User: What is the target?

Advisor: It is the small subunit of a bacterial molybdopterin converting factor, a sulfur carrier in molybdenum cofactor synthesis.

User: The binder is an antibody Fv, and these are the sequences.

Target: MVKVTVKLFATLQTGRFEIRNEEFEDGVTVNDVMCKYGLTKGQVLLILINGRHADYETPLAQGDTVALFPPIGGG

Starting design: VH: EVQLVESGGGLVQPGGSLRLSCAASGFTFSYYEMNWVRQAPGKGLEWVANINAYDGEQYYVDSVRGRFTISRDNAKNSLYLQMNSLRAEDTAVYYCARTDYRRETATIVGMAYWGQGTLVTVSS VL: DIQMTQSPSTLSASVGDRVTITCRASQSIHKWLAWYQQKPRKAPKLLIYKASNLQSGVPSRFSGSGSGTEFTLTISSLQPDDFATYYCQQLDMPPYTFGGGTKVEIK

Modelled complex:
Amino acid sequence: MVKVTVKLFATLQTGRFEIRNEEFEDGVTVNDVMCKYGLTKGQVLLILINGRHADYETPLAQGDTVALFPPIGGG
Amino acid sequence: EVQLVESGGGLVQPGGSLRLSCAASGFTFSYYEMNWVRQAPGKGLEWVANINAYDGEQYYVDSVRGRFTISRDNAKNSLYLQMNSLRAEDTAVYYCARTDYRRETATIVGMAYWGQGTLVTVSS
Amino acid sequence: DIQMTQSPSTLSASVGDRVTITCRASQSIHKWLAWYQQKPRKAPKLLIYKASNLQSGVPSRFSGSGSGTEFTLTISSLQPDDFATYYCQQLDMPPYTFGGGTKVEIK
């Protein structure tokens, strides 16, 4: 199990949260975290892990902070 | 079409100050992280500073930290670089550049759109 | 700061040659590397992003490879339009450091 801090920005917070501490199984990816919260790939524009750029398939490690950002300005 | 137009370059003495502007058009400026990149005559590219779109956080190359301030005015579609305590080594063409990303993969791309640059000369 | 070391600094080649340019990072930048072409008195043009992805409008003779700390830009058959200086840039984290450049001169 790995402990991860999940931060959601702007419209991603609606019906969810701003920041949450979570536990996931080893090998968890950014996409797995998104699926837990009902987030689809079209809803996320930028992914940072500990302030560094990442993608949907990047695995999370113990103590990571993942930040998810939506497209700014709704369509 | 995306356009970035720098202005404010010129001749200044060491220790002086100068303010660069970058006027943006053809895209929603407030959505994008913006960068200053400089190139000394006959030399390579040097990333100088950026300001992100989400919370306005700023990063600087060490050689300018404490002397340069990047800022933006989203209402005016403008990026700025306030340069203080200028040195001869700050002589360069200064480019404004937009950070791009691939929406399909939510991944950083790089700088696909650049201005034409504005020359800053720091000389006695 | 992540240092980017680019080699060679200058190379001479003939039209039709295969050209290879190398960029080395001081620490892993995963795949977050871009390649740019710059012609005299012009702004840089993005060629390759995420180490190996071709930017729209860039000829297919350009390709990129590598991950971690070692990256390569290849021009499979050099054309007259490819006379330029090439830069790599890491985009893993600020400061977004450039390599020192490679000037490609046509013999």

Where is the site?

Advisor: It spans the strand residues L45, L46, I47 and F69, the loop from G51 to T58, and the tail from P70 onward. Target residues have no prefix, while H: and L: mark the heavy and light chains, each numbered sequentially. Every structure and binding effect here is a computed prediction, with no experiment behind it.

User: What about H:Y31H with H:E104D? H:Y31, in CDR-H1, hydrogen-bonds to the I72 backbone and rests against I72 and G73. H:E104, in CDR-H3, only grazes Y56.

Advisor: The pair is predicted to be helpful and becomes the incumbent. Both new residues keep the old contacts, while H:Y54 loses touch with L46. The contacts don't explain the gain.

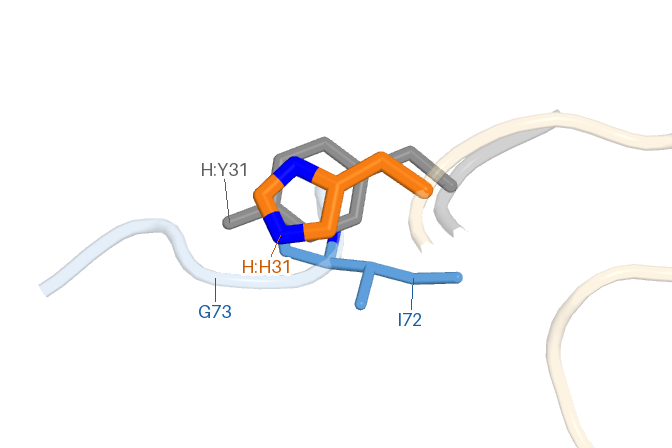
H:Y31H beside I72 and G73, with the old side chain gray, the new one orange and target residues blue. Dashes in these pictures mark polar contacts in a single prediction; the description keeps to bonds found in a majority of the models.

User: Suppose H:H31Y comes with H:R103E and H:A106G. H:H31 holds the tail, H:R103 lies against L45 and P71, and H:A106 nestles among V44, L45, I47 and Y56.

Advisor: The calculation strongly disfavors this variant and gives no reliable pose. Removing alanine's methyl group or reversing a charge could be costly, but the effects can't be separated.

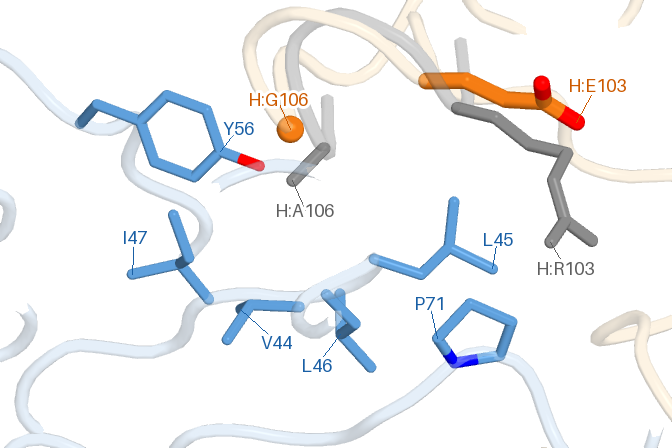
H:A106G and H:R103E with V44, L45, L46, I47, Y56 and P71.

User: And H:I108L with L:S28Y? H:I108 leans on H53, and L:S28, in CDR-L1, has a backbone hydrogen bond to R52.

Advisor: Together they are predicted to be very harmful. Leucine still meets H53, but the tyrosine finds no stable partner. H:T107 and L:K31 lose D55, and L:Y96 loses its bond to H53. New links from H:H31 to G73 and L:K50 to D55 apparently fail to compensate.

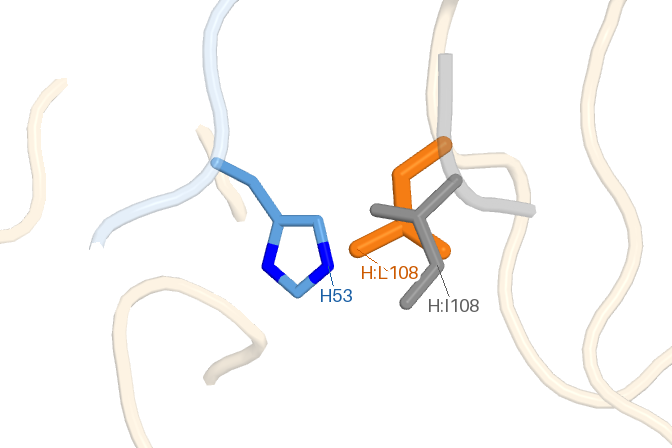
H:I108L next to H53.

User: How does H:Y101R fare alone? That CDR-H3 tyrosine covers L45 and L46.

Advisor: It is favored by the calculation and carried forward. Arginine keeps L45, H:T105 gains a backbone-to-backbone bond with Y56, and H:T107 hydrogen-bonds to D55. L:K50 replaces L:K31 as the salt-bridge partner of D55, while packing against P71 and V44 is lost. The benefit may come from the loop settling into better polar contacts.

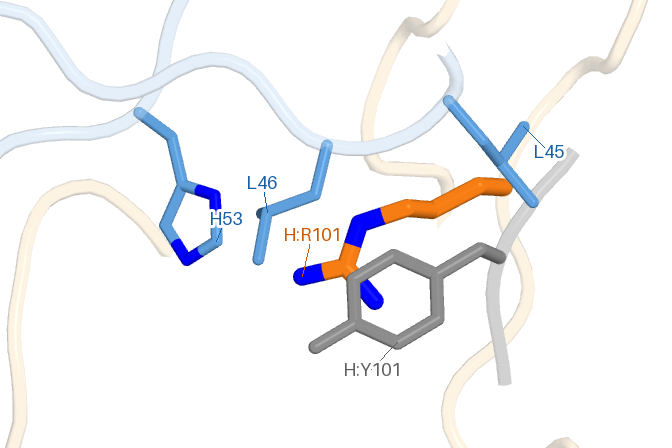
H:Y101R near L45, L46 and H53.

User: Consider H:Y54F, L:W32K and L:L91Y. H:Y54, in CDR-H2, contacts L46, F69 and I72 and bonds to the P70 backbone. L:W32 bonds to the H53 backbone and lies across H53, A54 and D55. L:L91, in CDR-L3, brushes H53.

Advisor: This combination is predicted to be very harmful, leaving no dependable pose. Losing both a hydroxyl and a broad aromatic face may undermine the fit, though no single change can be blamed.

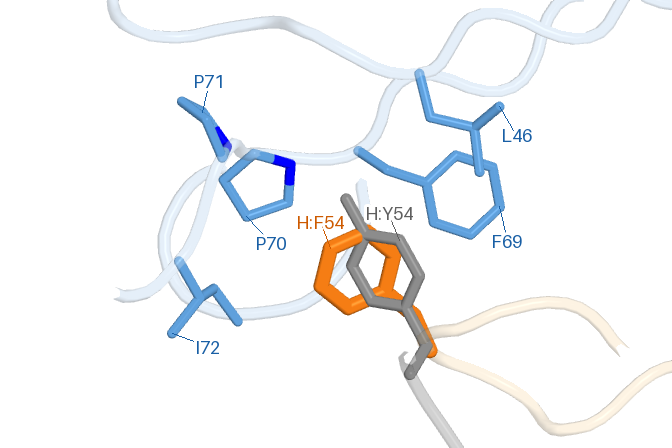
H:Y54F with L46, F69, P70, P71 and I72.

User: What happens with H:D104L? The aspartate only skims K41 and Y56.

Advisor: It is strongly disfavored by the calculation. Leucine skims the same residues, but H:T107 stops packing against D55. An acid here may suit the nearby K41 or support the loop's shape; the direct contacts reveal little.

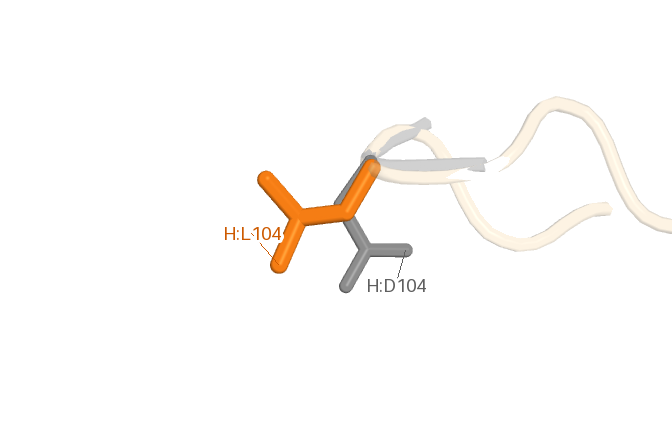
H:D104L, with no target residue close enough to be drawn.

User: And H:T107V? The threonine sits against D55 and hydrogen-bonds to it.

Advisor: Large harm is predicted. Valine hardly reaches D55, and L:K50 loses a salt bridge with E57. Since the side chains are similar in size, the hydroxyl probably matters: a methyl group cannot bond to a carboxylate.

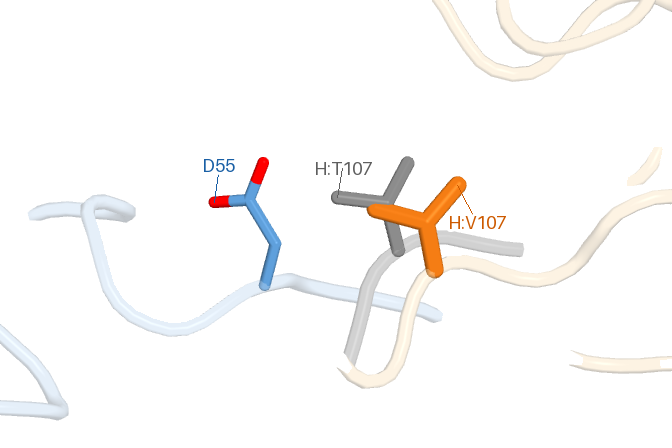
H:T107V beside D55.

User: Take H:Y54L, H:T107P and L:K50E. H:Y54 touches L46, F69, P70 and I72, H:T107 bonds to D55, and L:K50, in CDR-L2, pairs with D55 and E57.

Advisor: The calculation strongly disfavors the set, and its placement is uncertain. Glutamate could repel the target's acids, proline lacks the hydroxyl, and leucine lacks the ring. Any of these may contribute.

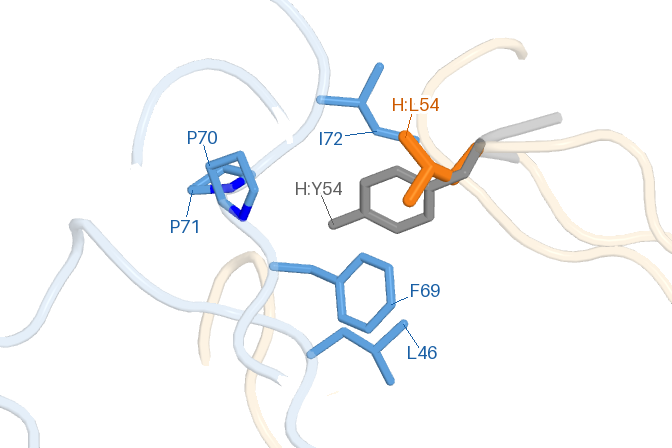
H:Y54L, laid onto the earlier design's pose, with L46, F69, P70, P71 and I72.

User: What of H:A106K? The alanine is tucked against L45, I47 and Y56.

Advisor: That change is predicted to be very harmful, with no trustworthy pose. A long, charged side chain probably cannot fit this snug hydrophobic spot.

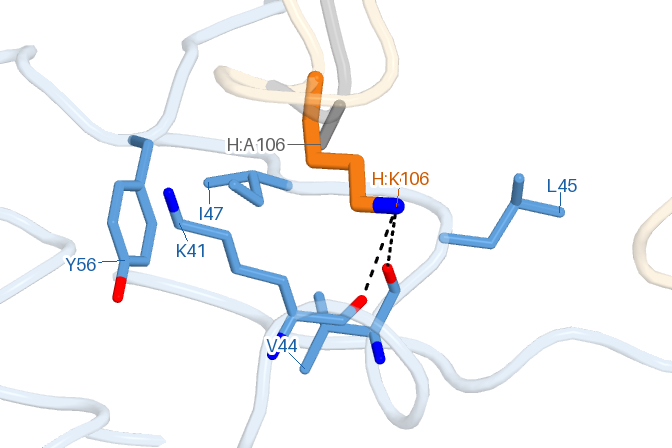
H:A106K among K41, V44, L45, I47 and Y56.

User: How about H:R102G with L:Q27Y? The old residues only graze L45 and R52, respectively.

Advisor: This variant is heavily disfavored by the calculation, which cannot place it reliably. Glycine might loosen CDR-H3, but such faint contacts don't explain the result.

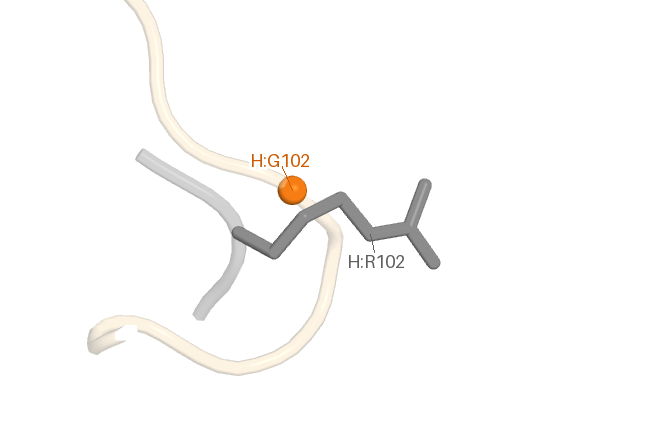
H:R102G, with no target residue near enough to show.

User: And L:W32N alone? The tryptophan spans H53, A54 and D55 and bonds to the H53 backbone.

Advisor: It is predicted to be harmful. Asparagine keeps the bond and the H53 contact but loses A54 and D55. The packing of H:T107 on D55 and the bridge from L:K50 to E57 also go. The ring's breadth seems to matter beyond its hydrogen bond.

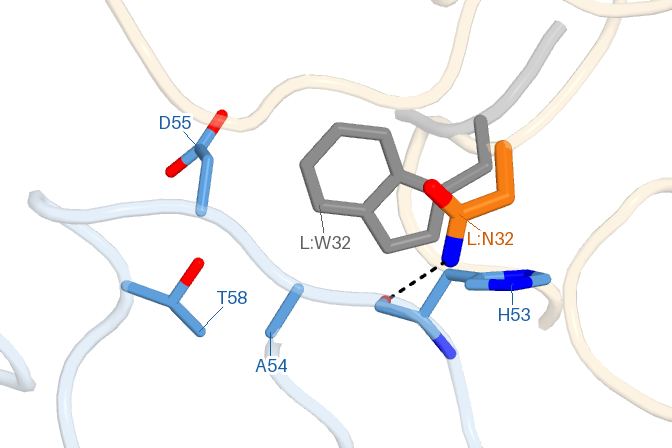
L:W32N with H53, A54, D55 and T58.

User: Suppose H:R102K, L:L91T and L:P94L come together. H:R102 brushes L45, L:L91 brushes H53, and L:P94 has no lasting target contact.

Advisor: The calculation favors this variant, making it the incumbent. L:T91 gains a backbone hydrogen bond to H53, while H:K102 still brushes L45 and L:L94 stays clear. The new bond may help, but no change is isolated.

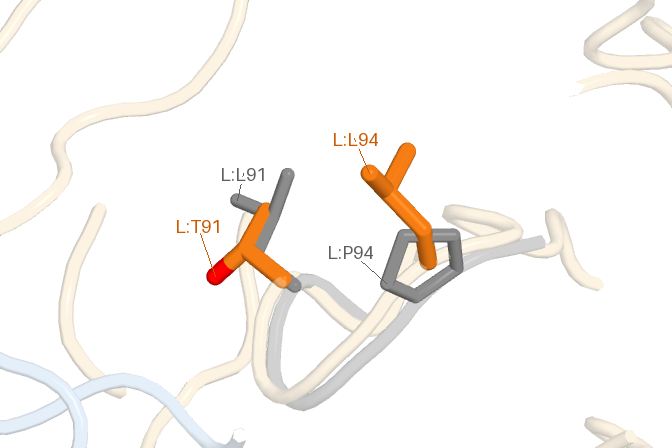
L:L91T and L:P94L, with no target residue within drawing range.

User: What about H:Y54F, H:R101Q and H:K102I? H:Y54 bonds to the P70 backbone amid L46, F69 and I72. H:R101 rests on L45 and now bonds to H53, and H:K102 skims L45.

Advisor: These are predicted to be very harmful together. Phenylalanine keeps F69 and I72 but trades L46 and P70 for F9 and A10. Glutamine bonds to the L45 backbone instead of H53, and isoleucine makes no stable contact. H:H31 loses packing on I72, H:A106 loses L45, and L:D92 loses a backbone bond to H53, suggesting a wider shift in fit.

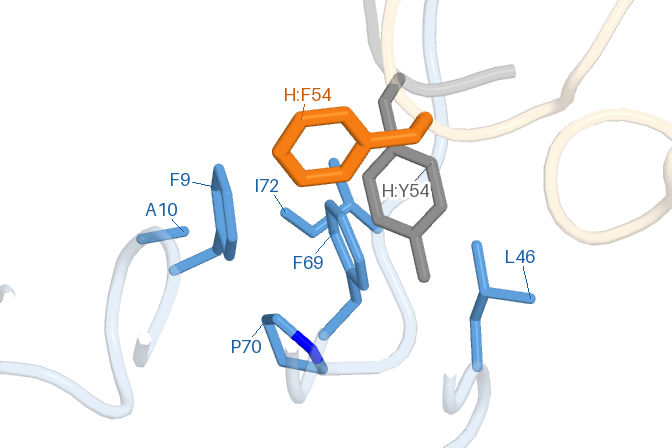
H:Y54F with F9, A10, L46, F69, P70 and I72.

User: And H:A53Y? This CDR-H2 alanine hardly reaches I72.

Advisor: It is predicted to be helpful and joins the incumbent. The tyrosine lies against L46 and I72 and takes over the P70 backbone bond from H:Y54. Its ring likely covers hydrophobic surface that alanine leaves open.

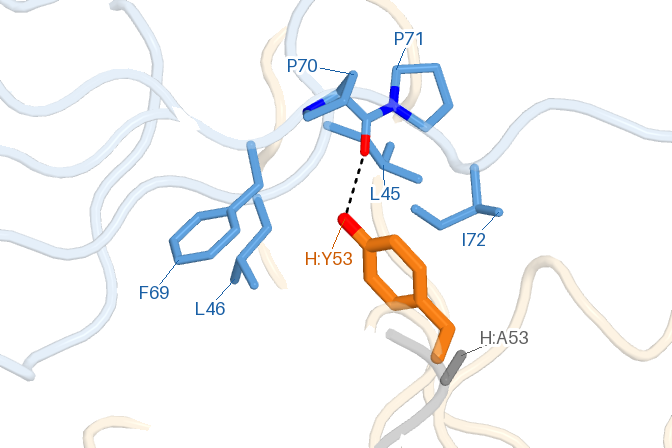
H:A53Y with L45, L46, F69, P70, P71 and I72.

User: Consider H:T105D, H:T107V and L:W32E. H:T105 pairs backbones with Y56, H:T107 bonds to D55, and L:W32 covers H53 through D55.

Advisor: The variant is strongly disfavored by the calculation and has no credible pose. H:T107V is already costly alone, and added acids near D55 may compound that.

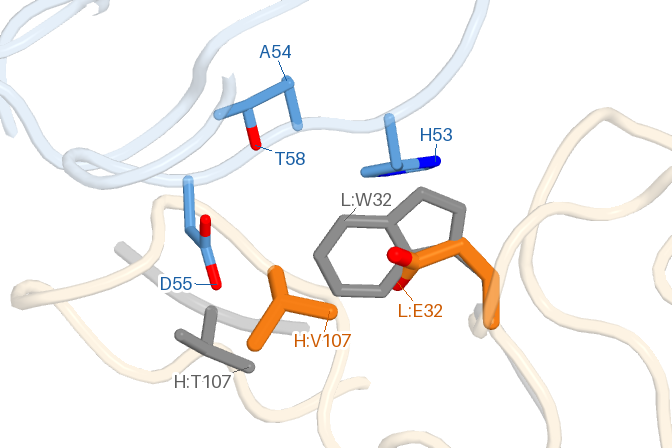
L:W32E and H:T107V, laid onto the earlier design's pose, with H53, A54, D55 and T58.

User: Which design is best overall?

Advisor: The incumbent carries H:Y31H, H:A53Y, H:Y101R, H:R102K, H:E104D, L:L91T and L:P94L. It is predicted to be far better than the start, with a confidently modelled interface.

Final design: VH: EVQLVESGGGLVQPGGSLRLSCAASGFTFSHYEMNWVRQAPGKGLEWVANINYYDGEQYYVDSVRGRFTISRDNAKNSLYLQMNSLRAEDTAVYYCARTDRKRDTATIVGMAYWGQGTLVTVSS VL: DIQMTQSPSTLSASVGDRVTITCRASQSIHKWLAWYQQKPRKAPKLLIYKASNLQSGVPSRFSGSGSGTEFTLTISSLQPDDFATYYCQQTDMLPYTFGGGTKVEIK

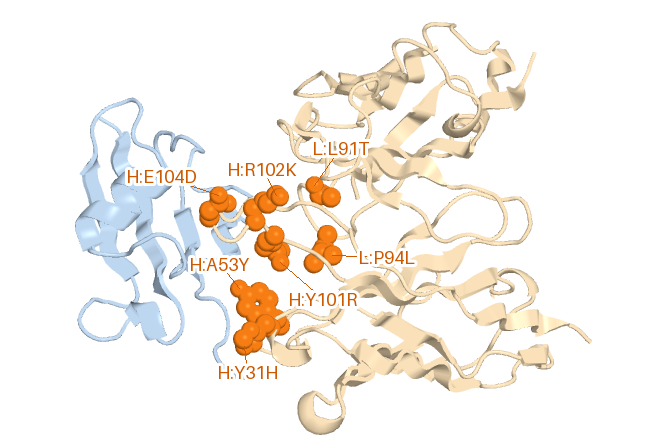
The whole final complex, with the target pale blue, the binder pale orange and side chains that differ from the start as orange spheres.

User: What does this target want from a binder?

Advisor: The predictions favor aromatic cover for L46, F69 and I72 from H:Y53 and H:Y54, with H:H31 bonding to the tail. They favor a small side chain at H:A106 against L45, I47 and Y56, and arginine at H:R101 reaching L45 and H53. Along the loop, they favor the broad ring of L:W32, the hydroxyl of H:T107 at D55, and complementary charges: L:K50 facing D55 and E57, and L:D92 facing R52.

They disfavor a long, charged replacement for H:A106, hydrophobic replacements for H:D104 or H:T107, and shrinking L:W32. New acids near D55 also look risky, though they appear only alongside other changes.